The surface we are looking at belongs to an FMN-dependent dehydrogenase from Actinomycetes. It offers a greasy patch on a pair of strands, a small turn between them, and more polar loops alongside. Our binder, an antibody Fv, lies across all of these.

The target sequence is: MPSYRTVMTITTVVPGRRPEEVEHRARSVAHLEAWDIAIVSAQPRVTARFTASDEEEARAIHERILRAVTEVADVPRSRLAAVIGGRSRYLTPWASRDS

The starting antibody is: VH: EVQLVQSGAEVKKPGSSVKVSCKASGGNFYIGSLSWVRQAPGQGLEWMGGIVSVFDRINYAQKFQGRVTITADESTSTAYMELSSLRSEDTAVYYCARLDLNDDGDFSWGQGTLVTVSS VL: NFMLTQPHSVSESPGKTVTISCTRSSGNIRSYDVYWYQQRPGSAPTTVIYRNTNRPSGVPDRFSGSIDSSSNSASLTISGLKTEDEADYYCQSFDNSTSSWVFGGGTKLTVL

In silico complex, binder last:
Amino acid sequence: MPSYRTVMTITTVVPGRRPEEVEHRARSVAHLEAWDIAIVSAQPRVTARFTASDEEEARAIHERILRAVTEVADVPRSRLAAVIGGRSRYLTPWASRDS
Amino acid sequence: EVQLVQSGAEVKKPGSSVKVSCKASGGNFYIGSLSWVRQAPGQGLEWMGGIVSVFDRINYAQKFQGRVTITADESTSTAYMELSSLRSEDTAVYYCARLDLNDDGDFSWGQGTLVTVSS
Amino acid sequence: NFMLTQPHSVSESPGKTVTISCTRSSGNIRSYDVYWYQQRPGSAPTTVIYRNTNRPSGVPDRFSGSIDSSSNSASLTISGLKTEDEADYYCQSFDNSTSSWVFGGGTKLTVL
């Protein structure tokens, strides 16, 4: 099945929550193949990798992950990508939490 | 608005250590995305290291690796930078600086802490 | 590893426009965000531009940032120059391989 990535900047955890709850919340609403954390331009970047049969299902899974993560953390920026040849092809522009 | 208040000036002898604090107050008090920057007299800004405490990620400049330790206490909204094996060339003003990763336009620098290393 | 090169000093008259360059020696200037800081004598730095082009709250709109891929550089432009703008200005970007900050050498702006 094709692979996709939900790419998020995750900056803070809601007061009273633990950082490990962020991954747990995402995994509670989607089967994730990987959860990768990197620092890019001093920004914490999380990539949640999953499979879906097509782009429409990928968008639905992406939205579920975002809703679940935003319950416990601030996500000022997010993006959906397809994985092609081990590289990301972005399917959406960067989205702001206020957009 | 987040305000960063640093500990007071210190005079240290070569070979000793210094620990500078940086307390966040007001606005978003989560301190975890901080960097430490120093400035020797008459010179430019030099990055020492930073912490993204939301994921316990700490990065140090190669120049300071092994001599600097950066920590944060989330319960008191306070970050610390400790520099050991002090030399005269470590005389500088030490700043903490917060990045606004949420695009609120809220950036803060601490007022600076003068550390003087002399015999 | 790379350097950010700024002019050592620039000067211009009140009411005019000044542009301060920041050239990245290797890697693509567009790949990592550029920040600009203002530092008046005896004071802590303040952030005047973040993530290439954005102004923090309270920074006048006469401050603007830009990126030029062809020269591999960033620029800070200050229009309607005021005597209060007299300060040192630093650009800053990031080294991906070490997750480090890299500062330019700084530019002393004199308002004559």
């Amino acid at each position: 099945m094709p692979s996709y990535r939900t790419v998020m900047t995750i900056t803070t955890v809601v007061p009273g929550r633990r950082p490990e709850e962020v991954e747990h919340r995402a995994r509670s609403v989607a089967h994730l193949e990987a959860w990768d954390i990197a620092i890019v331009s001093a920004q914490p970047r999380v990539t949640a990798r999953f499979t879906a049969s097509d782009e429409e299902e990928a968008r639905a899974i992406h939205e579920r992950i975002l809703r679940a993560v935003t319950e416990v953390a601030d996500v000022p920026r997010s993006r959906l990508a397809a994985v092609i040849g081990g590289r990301s092809r972005y399917l959406t522009p960067w989205a702001s939490r206020d957009s | 608005e987040v305000q960063l208040v640093q500990s007071g000036a210190e005079v240290k002898k070569p070979g000793s250590s210094v620990k500078v604090s940086c307390k966040a107050s007001g606005g978003n008090f989560y301190i975890g995305s901080l960097s430490w920057v120093r400035q020797a007299p008459g010179q430019g800004l030099e990055w020492m290291g930073g912490i993204v405490s939301v994921f316990d990620r700490i990065n140090y400049a190669q120049k300071f690796q092994g001599r600097v330790t950066i920590t944060a206490d989330e319960s008191t909204s306070t970050a610390y930078m400790e520099l050991s094996s002090l030399r005269s060339e470590d005389t500088a003003v030490y700043y903490c600086a917060r990045l606004d990763l949420n695009d609120d336009g809220d950036f803060s620098w601490g007022q600076g802490t003068l550390v003087t290393v002399s015999s | 590893n790379f350097m950010l090169t700024q002019p050592h000093s620039v000067s211009e008259s009140p009411g005019k426009t000044v542009t301060i360059s920041c050239t990245r020696s290797s890697g693509n200037i567009r790949s990592y965000d550029v920040y600009w800081y203002q530092q008046r004598p005896g004071s802590a730095p303040t952030t005047v531009i973040y993530r290439n082009t954005n102004r923090p709250s309270g920074v006048p709109d006469r401050f603007s940032g830009s990126i030029d891929s062809s020269s591999n550089s960033a620029s800070l432009t200050i229009s309607g120059l005021k005597t209060e703008d007299e300060a040192d200005y630093y650009c800053q970007s990031f080294d991906n391989s070490t997750s480090s900050w890299v500062f330019g050498g700084g530019t002393k702006l004199t308002v004559l």

Every structure we discuss, and every effect on binding, is a computational prediction rather than a measurement. Residues are numbered sequentially along each chain, without an antibody numbering scheme.

At the start, heavy-chain V52, V54 and F55 in CDR-H2 cover the patch around target I37, I39, P44 and V46. CDR-H3 reaches target T11, Q43 and R77, while the light chain meets the turn at target S41 and A42.

We begin with heavy-chain G32Q, and predicted binding is diminished by it. This CDR-H1 glycine has no lasting contact with the target, yet the mutant cannot be placed with confidence. Perhaps the loop needs glycine's small size or backbone freedom.

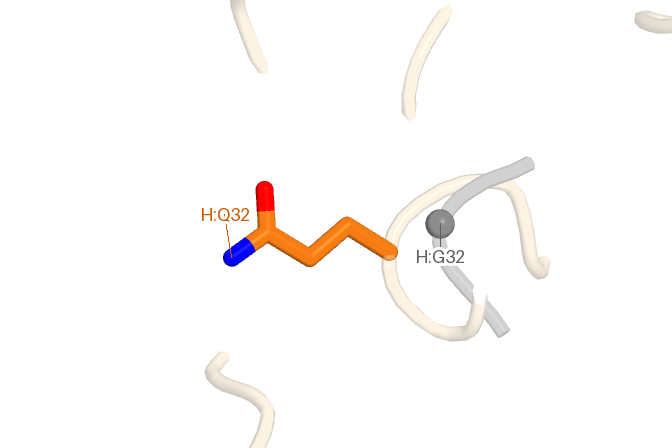
Heavy-chain G32Q is overlaid on the earlier pose, with the old side chain gray and the new one orange; target residues, blue in other close-ups, are too distant to appear. Here and below, any dashes link polar atoms that lie close in one sampled model; the text follows the consensus of the predictions, so the two can differ.

If heavy-chain Y30S/L101N goes ahead, we expect the starting design to remain the better binder. The CDR-H1 tyrosine only grazes target T11 and T12, while the CDR-H3 leucine rests against target T11 and Q43 and makes a backbone hydrogen bond to target R77. With small polar replacements, no reliable pose emerges. Lost hydrophobic surface is a plausible cause, though we cannot separate the swaps.

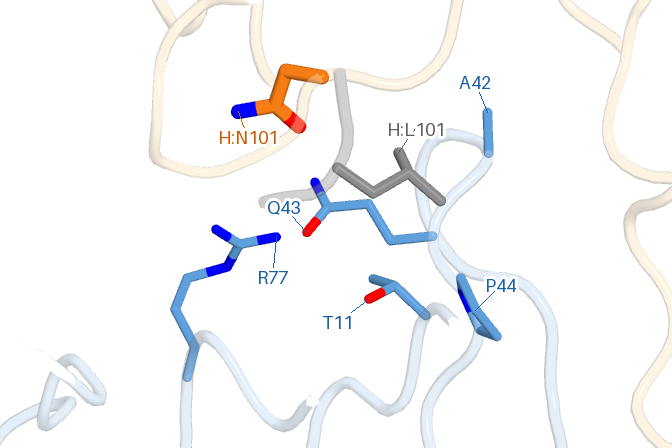
Heavy-chain L101N is overlaid on the earlier pose beside target T11, Q43, P44 and R77.

The heavy-chain F107I mutant is predicted to bind far more strongly, and it becomes the best design so far. Neither side chain at this CDR-H3 position holds a target contact. Elsewhere, heavy-chain Y30 settles onto target T11 and heavy-chain L99 onto target Q43, while heavy-chain V54 leaves target P44. Light-chain R51 also stops crowding the like charge of target R77. The effect seems indirect, perhaps a reseating of the loops.

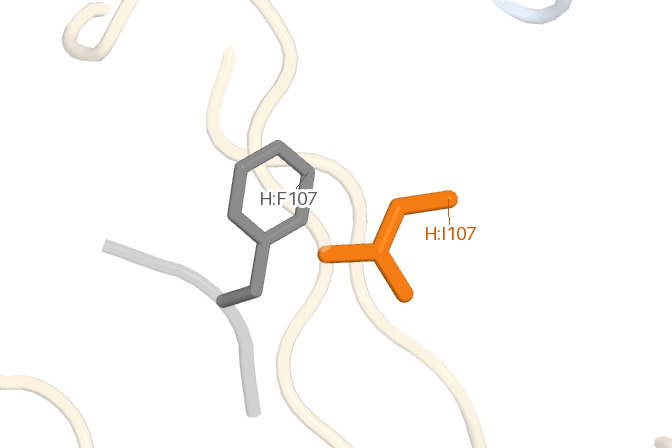
Heavy-chain F107I is shown with the old binder overlaid on the new pose and no target residue in range.

With heavy-chain L101F/N102S, computed binding goes down sharply. Phenylalanine reaches target T9, but gives up the leucine's contact with target Q43 and its backbone hydrogen bond to target R77. Serine loses the asparagine's faint contacts, and light-chain R51 is again near target R77. The larger ring may be displacing CDR-H3.

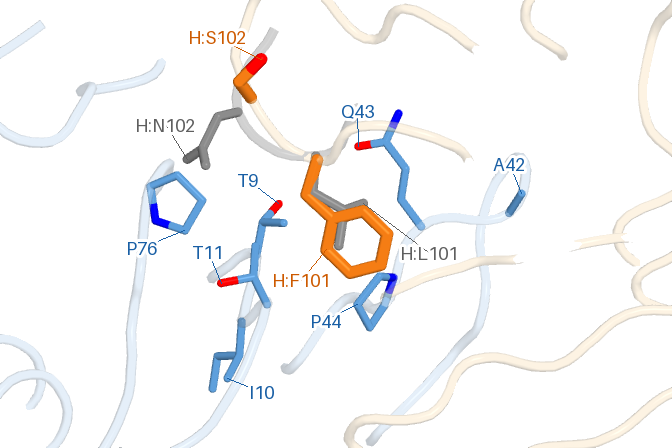
Heavy-chain L101F/N102S is shown with target T9, T11, Q43, P44 and P76.

Now we examine heavy-chain N102V alone, and predicted binding is essentially unaffected. Asparagine brushes target T11, D74, P76 and R77, whereas valine leans on P76 and makes a backbone hydrogen bond to R77. New contacts need not bring a net gain, and the swap is not kept.

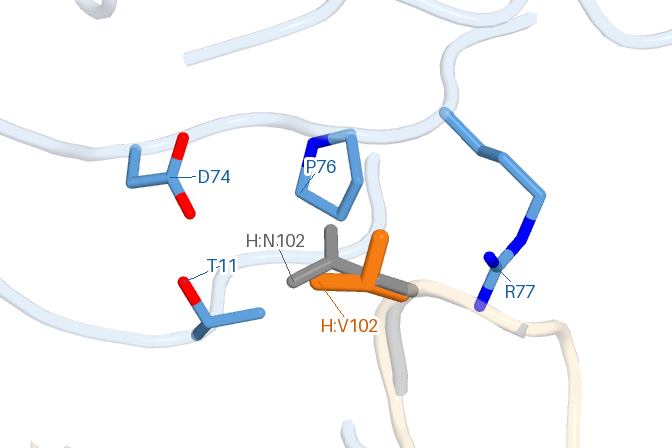
Heavy-chain N102V is shown with target T11, D74, P76 and R77.

If we make heavy-chain V52W/L99T, the best design so far remains the better predicted binder by a wide margin. Valine sits against target I39 and P44. Tryptophan extends to target I37, R45 and V46 and hydrogen-bonds to the backbone of target I10, while threonine loses the leucine's hold on target Q43. Heavy-chain S33 and L101 lose their hydrogen bonds to the target, and heavy-chain R57 leaves target I39. The bulky ring may win its contacts at its neighbours' expense.

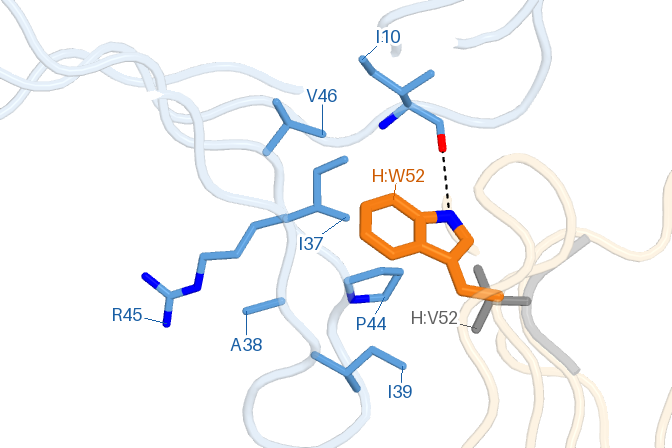
Heavy-chain V52W is shown with target I10, I37, I39, P44, R45 and V46.

The heavy-chain L101I/N102T mutant is expected to bind less strongly. Threonine rests on target P76, but isoleucine, like phenylalanine earlier, picks up target T9 while losing target Q43 and the backbone bond to target R77. Shape appears to matter here as well as greasiness, although the second swap may contribute.

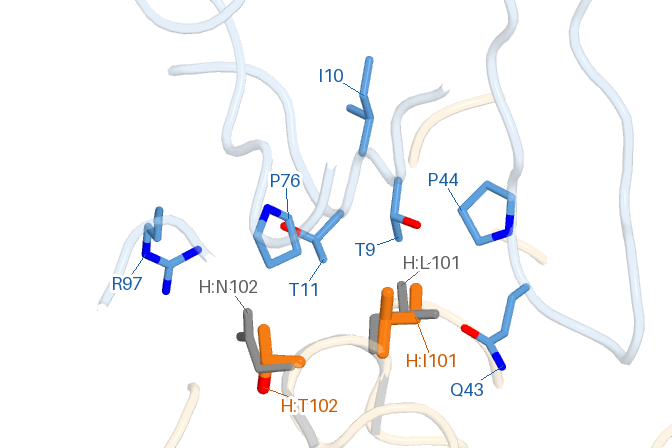
Heavy-chain L101I/N102T is shown with target T9, T11, Q43, P44 and P76.

What happens with heavy-chain D104E/light-chain S99A is that modelled binding goes up, and both swaps are carried forward. In CDR-H3, the aspartate's salt bridge to target R77 gives way to the longer glutamate lying against that arginine. In CDR-L3, serine merely skims target I39, whereas alanine nestles against it, as suits a methyl group beside a hydrocarbon side chain. Either swap could supply the gain.

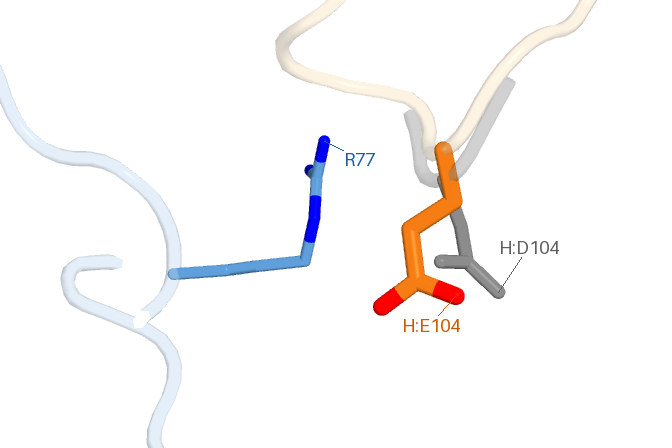
Heavy-chain D104E is shown with target R77.

Next comes heavy-chain S33G, and predicted binding is greatly diminished. This CDR-H1 serine hydrogen-bonds to the backbone of target A42, and glycine keeps no contact. Removing the hydroxyl probably releases an anchor on the turn and may also loosen the loop.

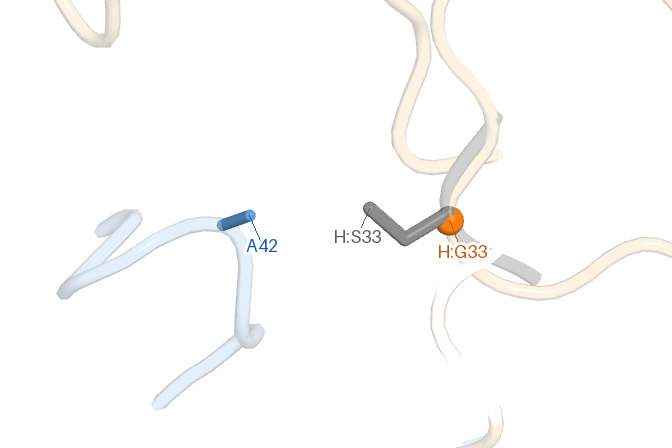
Heavy-chain S33G is shown with target A42.

If light-chain N96L goes ahead, the best design so far is expected to stay far ahead as a binder. The CDR-L3 asparagine lies against target V40 and hydrogen-bonds to the backbone of target S41. Leucine is similar in size, but its side chain cannot make that bond, which may be why the mutant has no dependable pose.

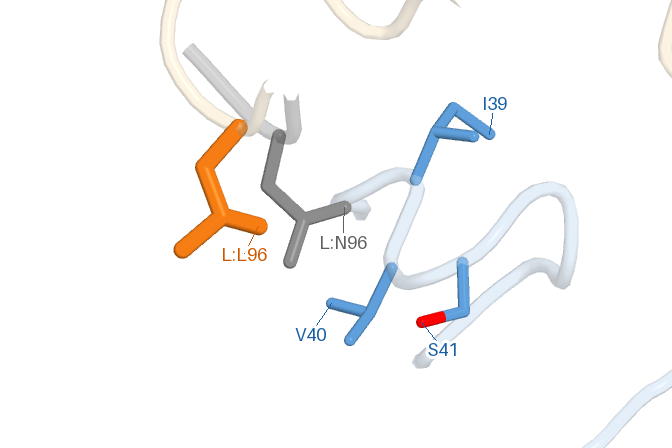
Light-chain N96L is overlaid on the earlier pose beside target I39, V40 and S41.

The heavy-chain R57N/L99H mutant is predicted to bind less strongly. In CDR-H2, asparagine keeps target I39 but loses the arginine's packing on target I37 and its hydrogen bond to that backbone. In CDR-H3, histidine keeps target A42 but loses target Q43. A flat, polar ring may fit there less well than leucine, but the swaps are not tested apart.

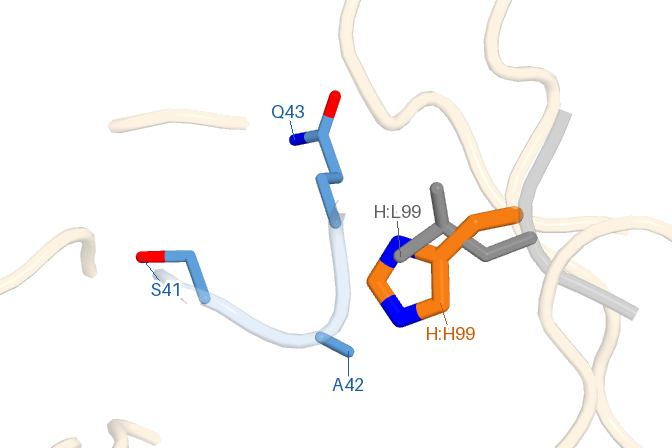
Heavy-chain L99H is shown with target S41, A42 and Q43.

With heavy-chain L101Q/light-chain N96L, computed binding falls steeply. The swaps remove the leucine that covers target T11, Q43 and P44 and the amide that holds target S41, and the pose becomes uncertain. Since the light-chain swap is very damaging alone, we learn little about the glutamine.

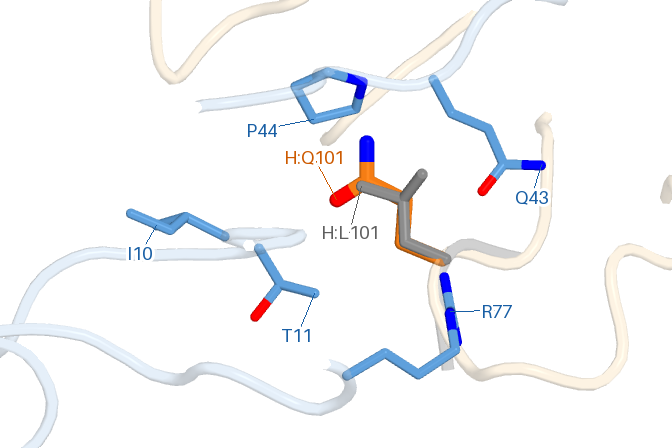
Heavy-chain L101Q is overlaid on the earlier pose beside target T11, Q43, P44 and R77.

Here we examine heavy-chain S33R, and modelled binding is much diminished. The hydroxyl that bonds to target A42 is gone, and no convincing pose is found. With both glycine and arginine faring badly, the position seems to need a small hydrogen-bonding side chain.

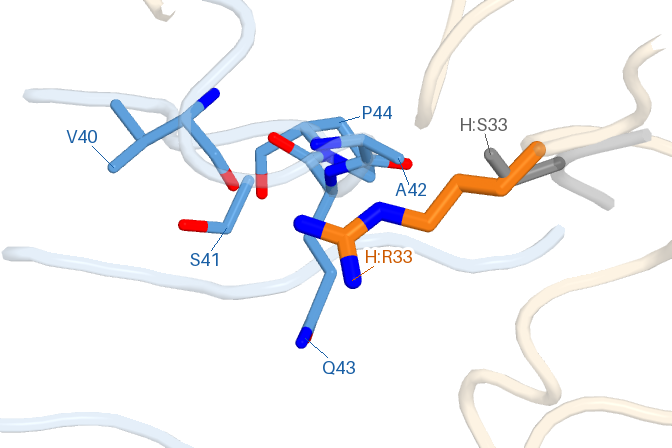
Heavy-chain S33R is overlaid on the earlier pose beside target V40 through P44.

If we make heavy-chain F55D/light-chain D33E, the best design so far remains much the stronger predicted binder. The phenylalanine sits among target I10, P19, I37, P44 and V46, and the CDR-L1 aspartate hydrogen-bonds to target S41. The mutant cannot be reliably positioned. Putting a charge into that greasy patch is probably costly, and lengthening the light-chain side chain may add to the harm.

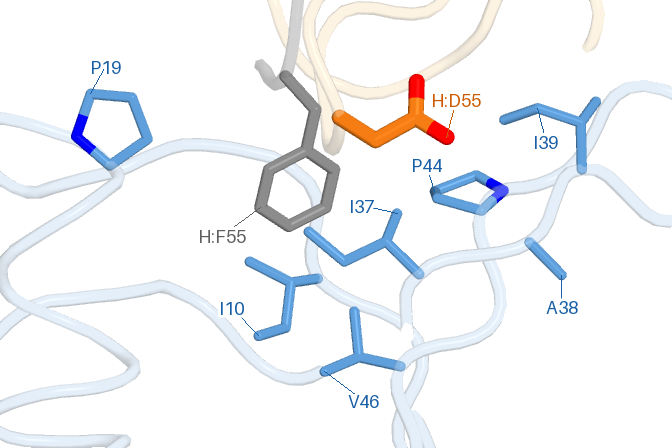
Heavy-chain F55D is overlaid on the earlier pose beside target I10, P19, I37, P44 and V46.

The heavy-chain R57I/N102E mutant is predicted to bind more strongly, and we keep both swaps. Isoleucine gives up the arginine's contacts with target I37 but stays on target I39, a natural hydrophobic partner. Glutamate trades the asparagine's hydrogen bond, by now to target R97, for a backbone bond to target R77. It also approaches the like charge of target D74, and heavy-chain L99 leaves target A42. These contacts do not readily explain the gain.

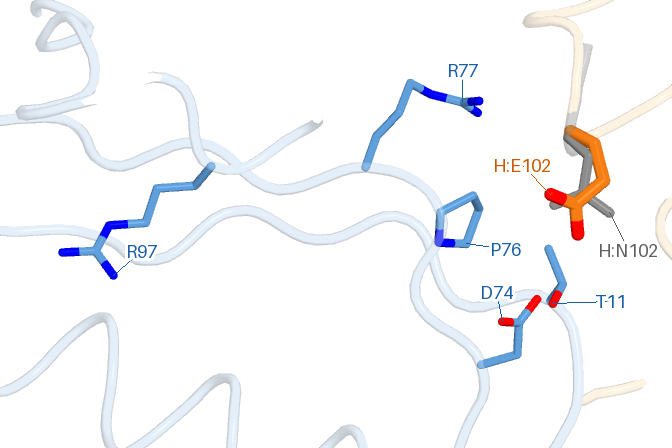
Heavy-chain N102E is shown with target T11, D74, P76, R77 and R97.

What happens with heavy-chain Y30Q/light-chain W101A is that expected binding goes down. Tyrosine covers target T11 and T12, while glutamine keeps only T12. Alanine loses the CDR-L3 tryptophan's glancing contact with target A42. Either ring could matter, the tryptophan perhaps by supporting nearby loops.

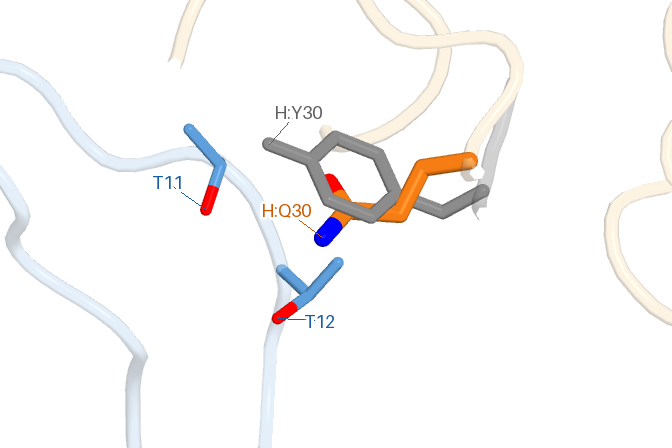
Heavy-chain Y30Q is shown with target T11 and T12.

We turn to heavy-chain F55Y/light-chain W101M, and predicted binding is diminished. Tyrosine keeps target P19, I37 and V46 but loses target I10 and P44. Methionine does not hold target A42, and light-chain D33 no longer presses against target S41. The added hydroxyl may suit the patch poorly, though losing the tryptophan could also be responsible.

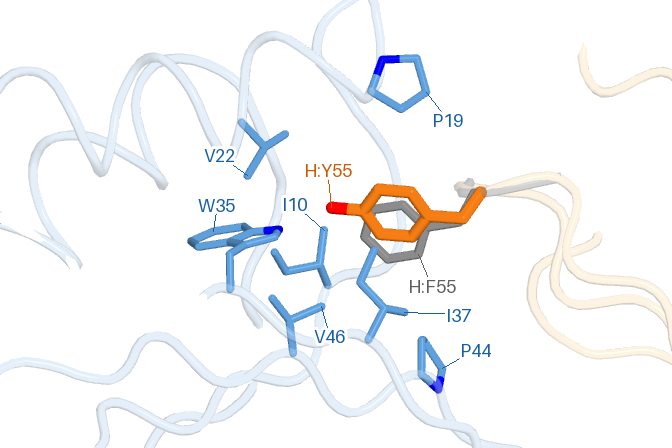
Heavy-chain F55Y is shown with target I10, P19, I37, P44 and V46.

The best design overall therefore carries heavy-chain R57I/N102E/D104E/F107I and light-chain S99A. It is predicted to bind far better than the start, with a confidently modelled interface.

Its sequence is: VH: EVQLVQSGAEVKKPGSSVKVSCKASGGNFYIGSLSWVRQAPGQGLEWMGGIVSVFDIINYAQKFQGRVTITADESTSTAYMELSSLRSEDTAVYYCARLDLEDEGDISWGQGTLVTVSS VL: NFMLTQPHSVSESPGKTVTISCTRSSGNIRSYDVYWYQQRPGSAPTTVIYRNTNRPSGVPDRFSGSIDSSSNSASLTISGLKTEDEADYYCQSFDNSTASWVFGGGTKLTVL

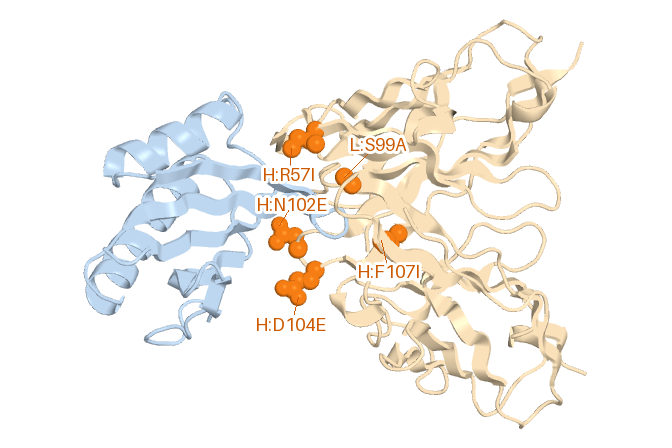
The final complex is shown with the target pale blue, the binder pale orange and the side chains that differ from the start as orange spheres.

So what does this target want? On its greasy patch, the predictions favor phenylalanine at heavy-chain 55, surrounded by modest hydrophobic residues: heavy-chain V52, V54 and I57, and light-chain A99. At its turn, they favor short hydrogen-bonding side chains, most clearly heavy-chain S33 and light-chain N96, with light-chain D33 and the ring of light-chain F94 alongside.

Around target T11 and Q43, the favored design uses heavy-chain Y30, L99 and L101. Target R77 takes backbone bonds from heavy-chain L101 and E102 and, in the final model, a salt bridge from heavy-chain E104. Behind the interface, isoleucine is strongly preferred to phenylalanine at heavy-chain 107.

The predictions argue against removing the hydrogen bonds to the turn or putting glutamine at heavy-chain 32. With less certainty, because the swaps come in pairs, they also disfavor polarity at heavy-chain 55, bulk at heavy-chain 52, and replacing heavy-chain Y30, L99 or L101, or light-chain W101.